A glycine in one helix of the target, a DUF1858 domain-containing protein from a Candidatus Pacearchaeota archaeon, left its backbone open to a hydrogen bond from the starting antibody Fv. The structures and binding effects described here were all computed, and none was measured.

Target: MVGKLITKDTILMEAIEKYPGIAVVLTGYGLHCVGCHFSNMDTIKSGAKIHGLSDEEIEFMLKDVNKIALESVKNKKLDE

Starting Fv: VH: EVQLVESGGGLVQPGGSLRLSCAASGFTFSRHIMVWVRQAPGKGLEWVAFILPNGDQKYYADTMKGRFTISRDNSKNTLYLQMNSLRAEDTAVYYCTRLVFSPRERDVWGQGTLVTVSS VL: DIQMTQSPSSLSASVGDRVTITCSASSSDLIIYWYQQKPGKSPKPWIYRTSNLESGVPSRFSGSGSGTDFTLTISSLQPEDFATYYCQHISYNSLTFGQGTKVEIK

Backbone model:
């Protein structure tokens, strides 16, 4: 459970709304301009597949987005 | 072929302004995060700023805030850096690059444009 | 906010030597990248996400690390490996480079 705020089945647009900072990682993996290529129902997995990411690349991307999401949660706690 | 070509560098006095451009080709510019990085002579790499694809989200190194503005024109495939209130320590080669994390696309760096701030 | 400190700042080595460069971070659990830069050239991506070699990077290179300490290792230095190496962290709102490590011929 530790370090897994986002899974491959998480709705892509909801994840970005909750953790805006992951947009940098998603864009860096090729999931650019989220509103241009994705519906409100696309998951991390489905969005990545549209852009041709392999299962291995999706796993790397998920590790990176979770690091960024956790960093944003830690920063919120520090600001309190 | 992916290419990035910086321009607009030159000699400027302290307190002056310059606008750098980076012309992009060979990839879908409007879909990429674009980055400015600089390197003072004989020194290491220093991040300046990056900008997300739609141009609305911009991030700056603390030392550049308030003086430098990153922007992009996706219709012209061009990245910009507006530099104001220039100081001697801003003397550097300025590189543009795109930010990618996947091995299927690689970071591409321009050859740089030299900015010299000297009285 | 995040500081990246490379060690050593420079080193001299002979062809065939094992070379290790370290990068220490002021925070843990970072996304770490490495770049190679030769004089007069733009930096080249070299290692991504701590340990993964970019395409075309020789297998004599390796990356490792966790927590706050990361390394780039060259198992047997070759003439084309003399360069400056930079570690980099990428965050959602910033990029931070280490100060670089220059690898020179002894």
């Amino acid at each position: 459970m530790v370090g897994k705020l986002i899974t491959k089945d998480t709705i892509l647009m909801e994840a970005i709304e909750k953790y805006p900072g992951i947009a940098v990682v998603l864009t860096g993996y090729g999931l650019h301009c989220v509103g241009c290529h994705f519906s409100n129902m696309d998951t991390i997995k489905s969005g990545a597949k549209i852009h041709g990411l392999s299962d291995e690349e999706i796993e790397f991307m998920l590790k990176d987005v979770n690091k960024i999401a956790l960093e944003s949660v830690k920063n919120k706690k520090l600001d309190e | 072929e992916v290419q990035l070509v910086e321009s607009g560098g030159g000699l400027v006095q302290p307190g002056g302004s310059l606008r750098l451009s980076c012309a992009a080709s060979g990839f879908t510019f409007s879909r990429h995060i674009m980055v400015w990085v600089r390197q003072a002579p004989g020194k290491g790499l220093e991040w300046v700023a990056f900008i997300l694809p739609n141009g609305d989200q911009k991030y700056y190194a603390d030392t550049m805030k308030g003086r430098f503005t990153i922007s992009r024109d996706n219709s012209k495939n061009t990245l910009y850096l507006q530099m104001n209130s220039l100081r001697a320590e801003d003397t550097a080669v300025y590189y543009c690059t795109r930010l990618v994390f996947s091995p299927r696309e690689r970071d591409v760096w321009g050859q740089g444009t030299l900015v010299t701030v000297s009285s | 906010d995040i500081q990246m400190t490379q060690s050593p700042s420079s080193l001299s080595a002979s062809v065939g030597d094992r070379v290790t460069i370290t990068c220490s971070a002021s925070s843990s659990d970072l996304i770490i990248y490495w770049y190679q830069q030769k004089p007069g050239k733009s930096p080249k991506p070299w290692i991504y996400r701590t340990s993964n070699l970019e395409s075309g990077v020789p297998s004599r290179f390796s990356g490792s690390g966790s927590g706050t300490d990361f390394t780039l290792t060259i198992s047997s230095l070759q003439p084309e490996d003399f360069a400056t190496y930079y570690c980099q962290h990428i965050s959602y709102n910033s990029l931070t480079f280490g100060q670089g490590t220059k690898v020179e011929i002894k």

Binder residues are marked HC or LC for heavy or light chain, and unmarked residues are the target's. Numbering runs sequentially along each chain.

That glycine was G28. HC F101 bonded to it backbone to backbone while lying against V25 and Y29. Nearby, HC I33, HC F50 and HC P53 covered V24 and T27. The light chain reached F60, D64, I68 and E71, and arginines from the two chains formed salt bridges with E57 and D64. Each step mutated the best design so far, which I call the reference.

The first step combined HC F101D with LC I31P, and my read of the prediction was a large loss in affinity. The phenylalanine had covered V25, G28 and Y29, and the isoleucine had rested on D64 and I68. The variant could not be placed reliably. Burying a carboxylate or constraining CDR-L1 with proline could each have been costly.

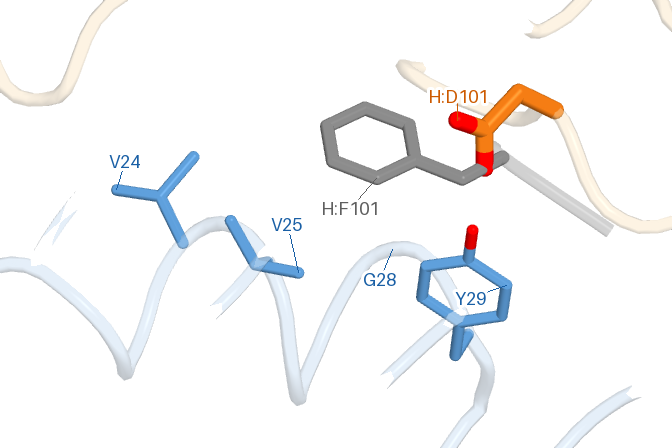
HC F101D is overlaid on the earlier pose near V25, G28 and Y29, with the old side chain gray, the new one orange and target residues blue. The close-ups each come from a single predicted structure, whose polar contacts are dashed; a bond that most other predictions lack is treated as absent in the text.

After HC R31D and HC F101M, the binder showed a predicted gain, and this variant became the reference. The aspartate in CDR-H1 kept the arginine's packing and hydrogen bond with H32. The methionine preserved the phenylalanine's contacts, including the G28 backbone bond, and also reached D64. A flexible hydrophobic chain may have fitted this surface better than a ring, though either mutation could have supplied the gain.

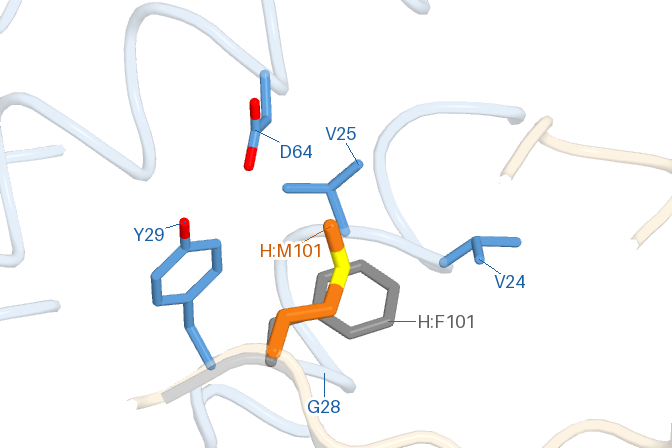
HC F101M is shown with V25, G28, Y29 and D64.

For HC L52I with HC P53Q, both in CDR-H2, the predicted outcome was a loss of affinity. The isoleucine gave up the leucine's glancing touch on V24, while the glutamine stayed against T27 and added a hydrogen bond to it. Elsewhere, HC M101 left D64 and LC S91 lost its bond to E71, suggesting that the Fv had settled less well overall.

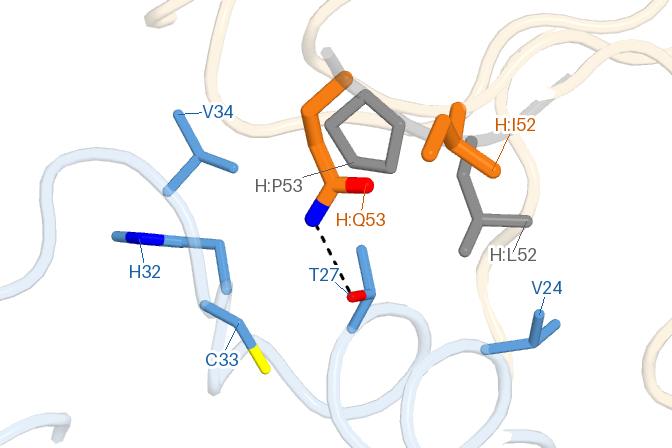
HC P53Q and HC L52I are shown near V24, T27 and H32.

In the presence of LC S28N, modelled binding appeared unaffected. The serine in CDR-L1 had no steady partner, and the asparagine only grazed K74. Exchanging small polar side chains at the rim probably buried too little to matter, and the reference stood.

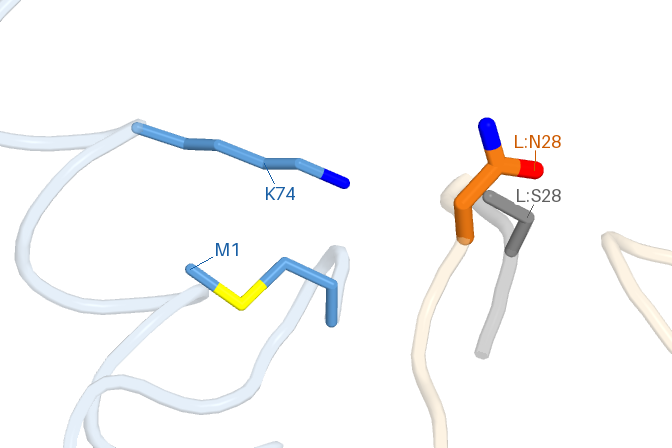
LC S28N is shown with the target's M1 and K74.

With HC R104K and LC I31Y, computed affinity was far lower than the reference's. The arginine had formed a salt bridge with E57, and the isoleucine had nestled among D64, K67 and I68. No dependable pose emerged. Since lysine retained the charge, I suspected the tyrosine's bulk, but the two effects could not be separated.

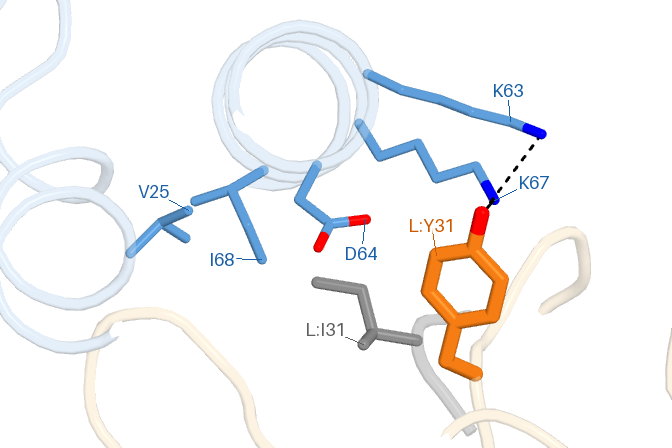
LC I31Y is shown beside D64, K67 and I68.

The HC D107Q variant paralleled the reference in predicted binding and was not kept. Neither side chain made steady contact with the target, so this charge near the end of CDR-H3 seemed to contribute little.

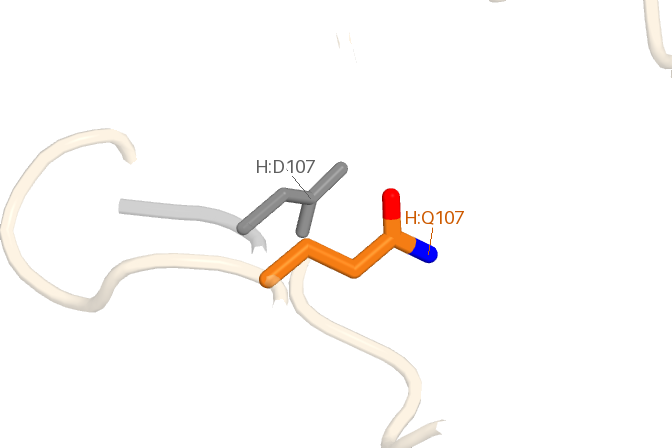
HC D107Q is shown with no target residue close enough to draw.

Next came HC S102N with LC L30I, which I read as a loss in predicted affinity. The serine had hydrogen bonded to the G28 backbone and to E57, whereas the asparagine only leaned on Y29. A backbone hydrogen bond between LC L30 and K67 dwindled to a faint touch, and HC D31 lost its bond to H32. Either mutation might have caused this scattered loosening.

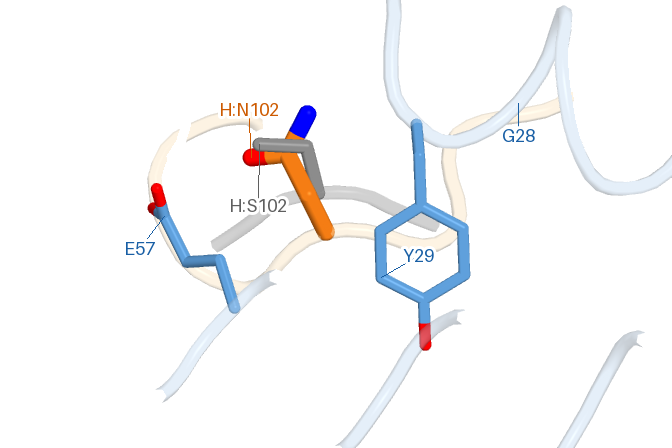
HC S102N is shown with G28, Y29 and E57.

After LC I31K and LC S91R, expected affinity fell far below the reference's, with no trustworthy bound arrangement. The isoleucine had lain against D64, K67 and I68, and the serine had bonded to E71. Despite the nearby acids, long cationic side chains may have been hard to accommodate, particularly a lysine beside K67.

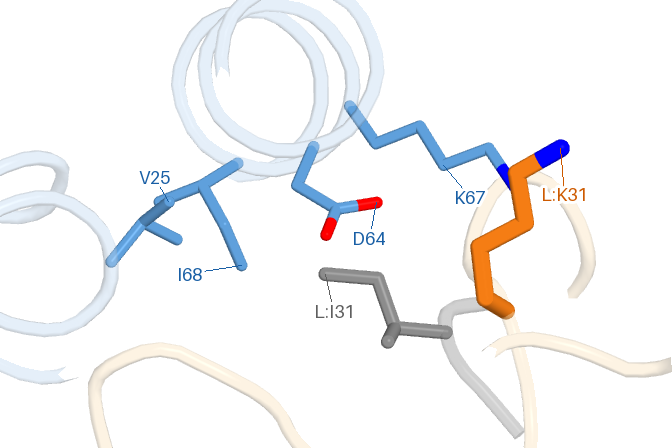
LC I31K is overlaid on the earlier pose near D64, K67 and I68.

For HC S102N alone, the prediction was no real change, and the serine stayed. The asparagine kept the G28 backbone bond and the Y29 packing, exchanging the E57 hydrogen bond for one to the Y29 backbone. That pointed to LC L30I, alone or in combination, as the source of the earlier pair's loss.

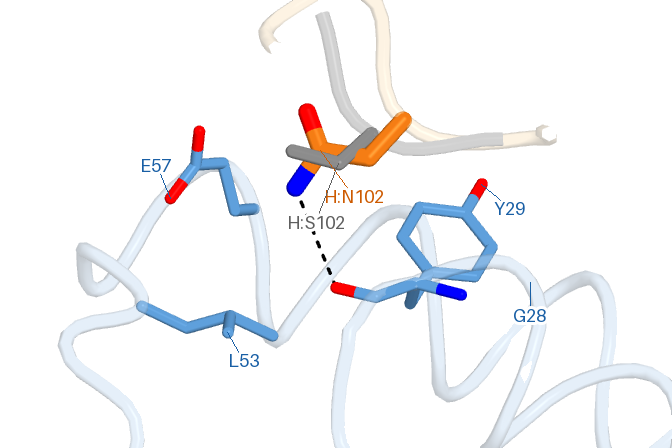
HC S102N is shown among G28, Y29, L53 and E57.

With HC S102F and HC P103Y present, modelled binding appeared diminished. The phenylalanine spread over Y29, E57 and F60 without the serine's hydrogen bonds, and the tyrosine abandoned the proline's contact with E57. Links from HC D31 to H32, HC M101 to D64 and LC L30 to K67 also broke. Removing the proline may have altered the shape of CDR-H3.

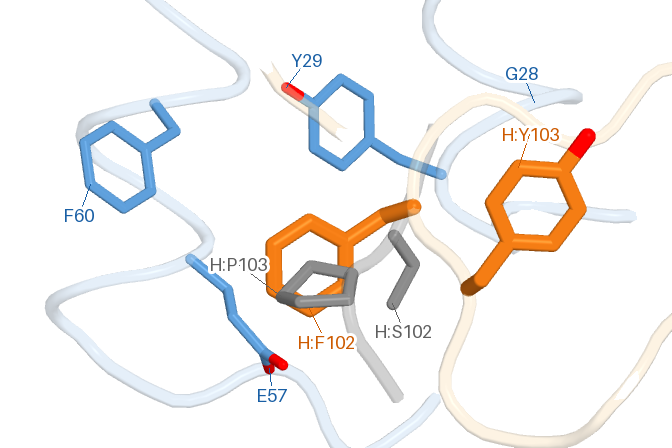
HC S102F and HC P103Y are shown with Y29, E57 and F60.

Pairing HC R104Q with LC Y92F gave lower computed affinity than the reference. The glutamine reduced the E57 salt bridge to a neutral hydrogen bond, and HC S102 lost its own bond to E57. The phenylalanine still covered G21, I68 and E71 and also met N75. The weaker hold on E57 was one possible cause, and the missing hydroxyl was another.

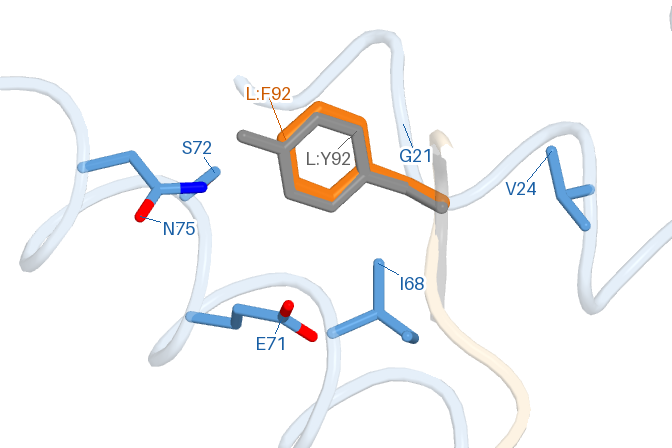
LC Y92F is shown against G21, I68, E71 and N75.

The variant carrying HC V100A and HC S102K fell far short of the reference in predicted binding. The valine had only brushed G28, while the serine had engaged G28, Y29 and E57. Without a reliable pose, there were no new contacts to explain the drop. The valine might have braced the loop from within, though it was never mutated alone.

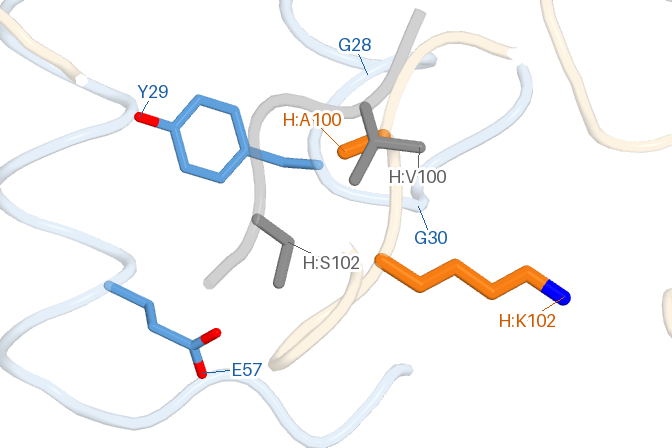
HC S102K and HC V100A are overlaid on the earlier pose near G28, Y29 and E57.

My read on HC L52N was a predicted gain in affinity, and it became the reference. The leucine had scarcely reached V24, and the asparagine had no steady target partner, so the contacts did not explain the result. A polar residue may simply have suited this part of CDR-H2.

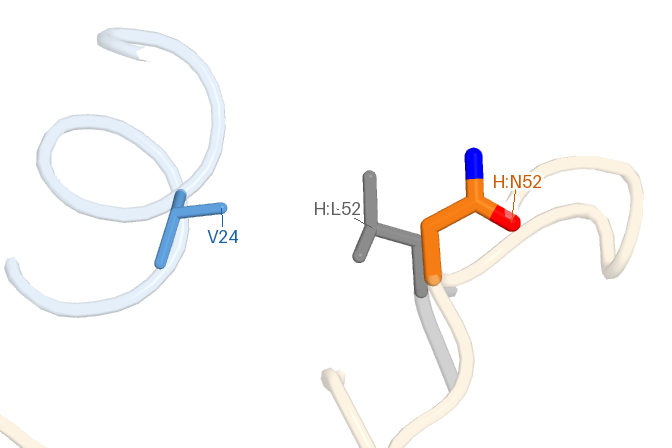
HC L52N is shown near V24.

After HC S102K and LC R49P, the binder showed higher predicted affinity, and both mutations were carried forward. The lysine kept the G28 backbone bond and lay along Y29 and E57, where its charge was plausibly welcome. The proline in CDR-L2 surrendered the arginine's D64 salt bridge, Y29 hydrogen bond and F60 packing, leaving only a slight touch on D64. Meanwhile HC P103 settled onto Y29 and F60, and HC R104 let go of E57.

The new packing may have repaid the lost salt bridges, although neither mutation could be credited alone. This lysine had also appeared in the large predicted loss with HC V100A, so the residues around it seemed to matter.

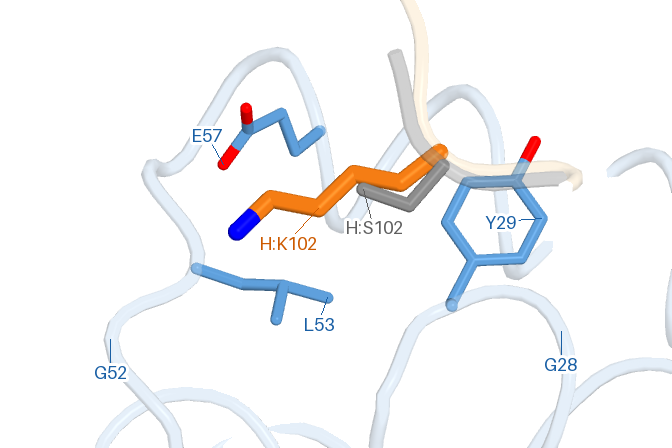
HC S102K is shown with G28, Y29, L53 and E57.

For HC N54D with HC L99F, the predicted outcome was essentially unchanged affinity. The aspartate reached V34, where the asparagine had made no steady contact, and the phenylalanine turned light touches on V24 and G28 into firm packing. The added contact brought no evident benefit, and neither mutation was kept.

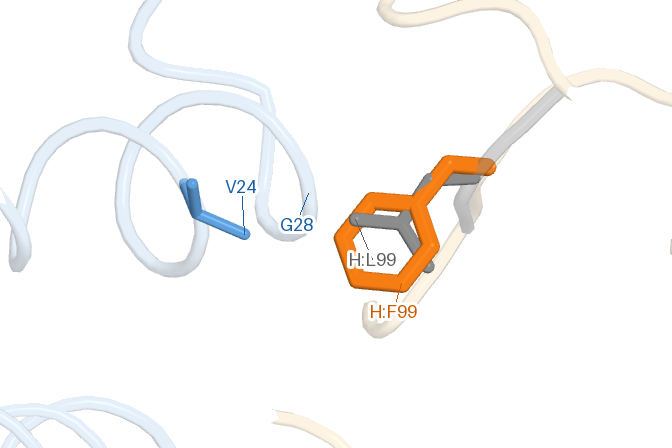
HC L99F is shown beside V24 and G28.

In the presence of HC F50L and LC N93K, computed binding appeared weaker. The leucine lost the ring's contact with V24, while the lysine, replacing an asparagine with no steady partner, merely skimmed N75. Uncovering the hydrophobic V24 seemed the likelier cause, though this step did not isolate it.

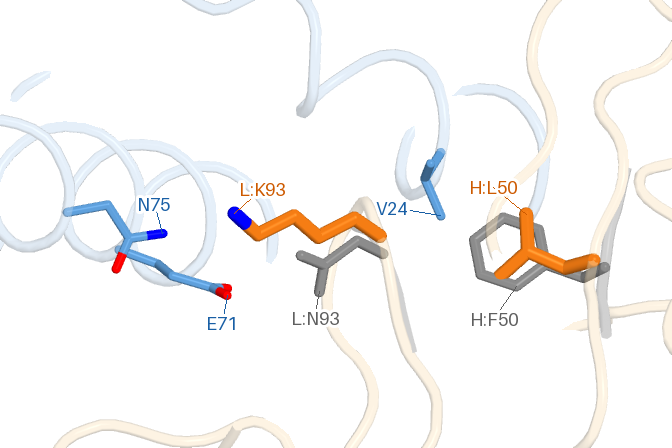
HC F50L and LC N93K are shown with V24, E71 and N75.

With HC K102Y, expected affinity was similar to the reference's, so the lysine remained. The tyrosine lost the G28 backbone bond but covered Y29, E57 and F60, while HC P103 withdrew from Y29 and F60. HC R104 regained its E57 salt bridge, and LC T50 met F60. These exchanges apparently balanced, suggesting that a ring at this position was tolerable.

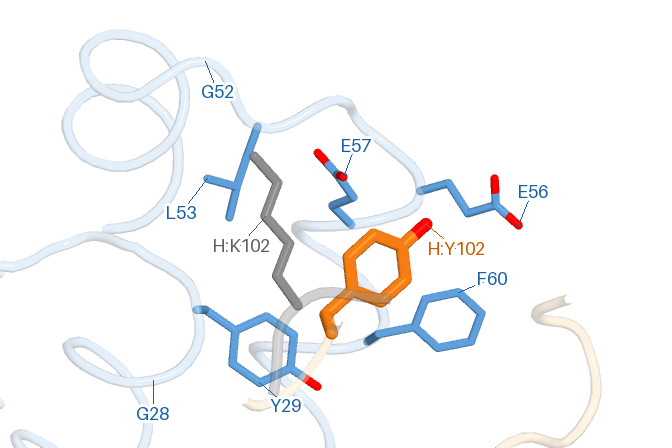
HC K102Y is shown among G28, Y29, E57 and F60.

The HC D31I and LC S91T variant underperformed the reference in predicted binding. The isoleucine stayed against H32 and added a backbone hydrogen bond, and the threonine kept the serine's bond to E71. Only the contact between HC M101 and D64 disappeared. The branched side chains may have nudged the pose, but the local contacts explained little.

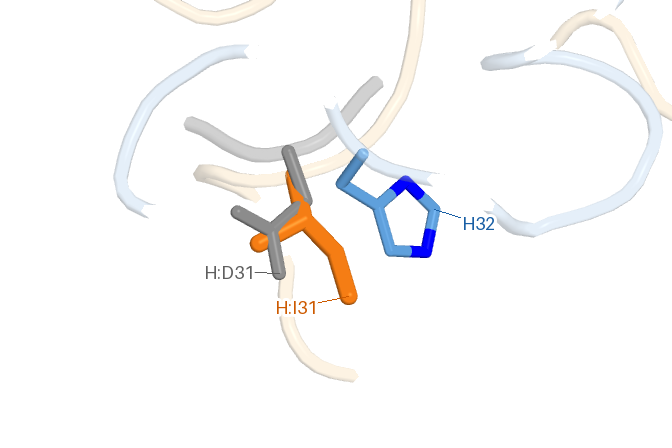
HC D31I is shown beside H32.

The best design therefore carried HC R31D, HC L52N, HC F101M, HC S102K and LC R49P. It was predicted to bind far better than the start, with a confidently modelled interface.

Final Fv: VH: EVQLVESGGGLVQPGGSLRLSCAASGFTFSDHIMVWVRQAPGKGLEWVAFINPNGDQKYYADTMKGRFTISRDNSKNTLYLQMNSLRAEDTAVYYCTRLVMKPRERDVWGQGTLVTVSS VL: DIQMTQSPSSLSASVGDRVTITCSASSSDLIIYWYQQKPGKSPKPWIYPTSNLESGVPSRFSGSGSGTDFTLTISSLQPEDFATYYCQHISYNSLTFGQGTKVEIK

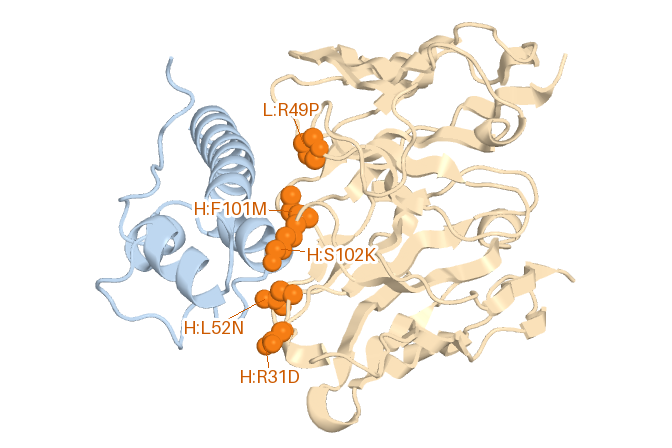
The whole final complex is shown with the target pale blue, the binder pale orange and the side chains that differ from the start as orange spheres.

The predictions favored a CDR-H3 that met G28 backbone to backbone and surrounded Y29 with nonpolar packing. That meant a flexible hydrophobe at HC 101 and proline at HC 103. HC 102 was more permissive, accepting serine, asparagine, lysine or tyrosine in suitable surroundings. Alongside, HC I33, the ring of HC F50 and HC P53 covered V24 and T27, aspartate at HC 31 met H32, and polar asparagine was preferred to leucine at HC 52.

On the light chain, the favored arrangement put a compact aliphatic side chain at LC 31 against D64, K67 and I68, and a small hydroxyl at LC 91 beside E71. LC Y92 lay across G21, I68 and E71 and bonded to N75. LC Y48 and LC N52 rested on F60, and LC D29 paired with K74.

The changes to avoid, all inferred from paired mutations, were proline, bulk or charge at LC 31, an acid at HC 101, and smaller side chains at HC 50 or HC 100. Extra rim contacts offered little, and the starting salt bridges to E57 and D64 could be given up when the loops repacked. Above all, the predictions favored a close fit over the helical surface around G28, Y29 and I68.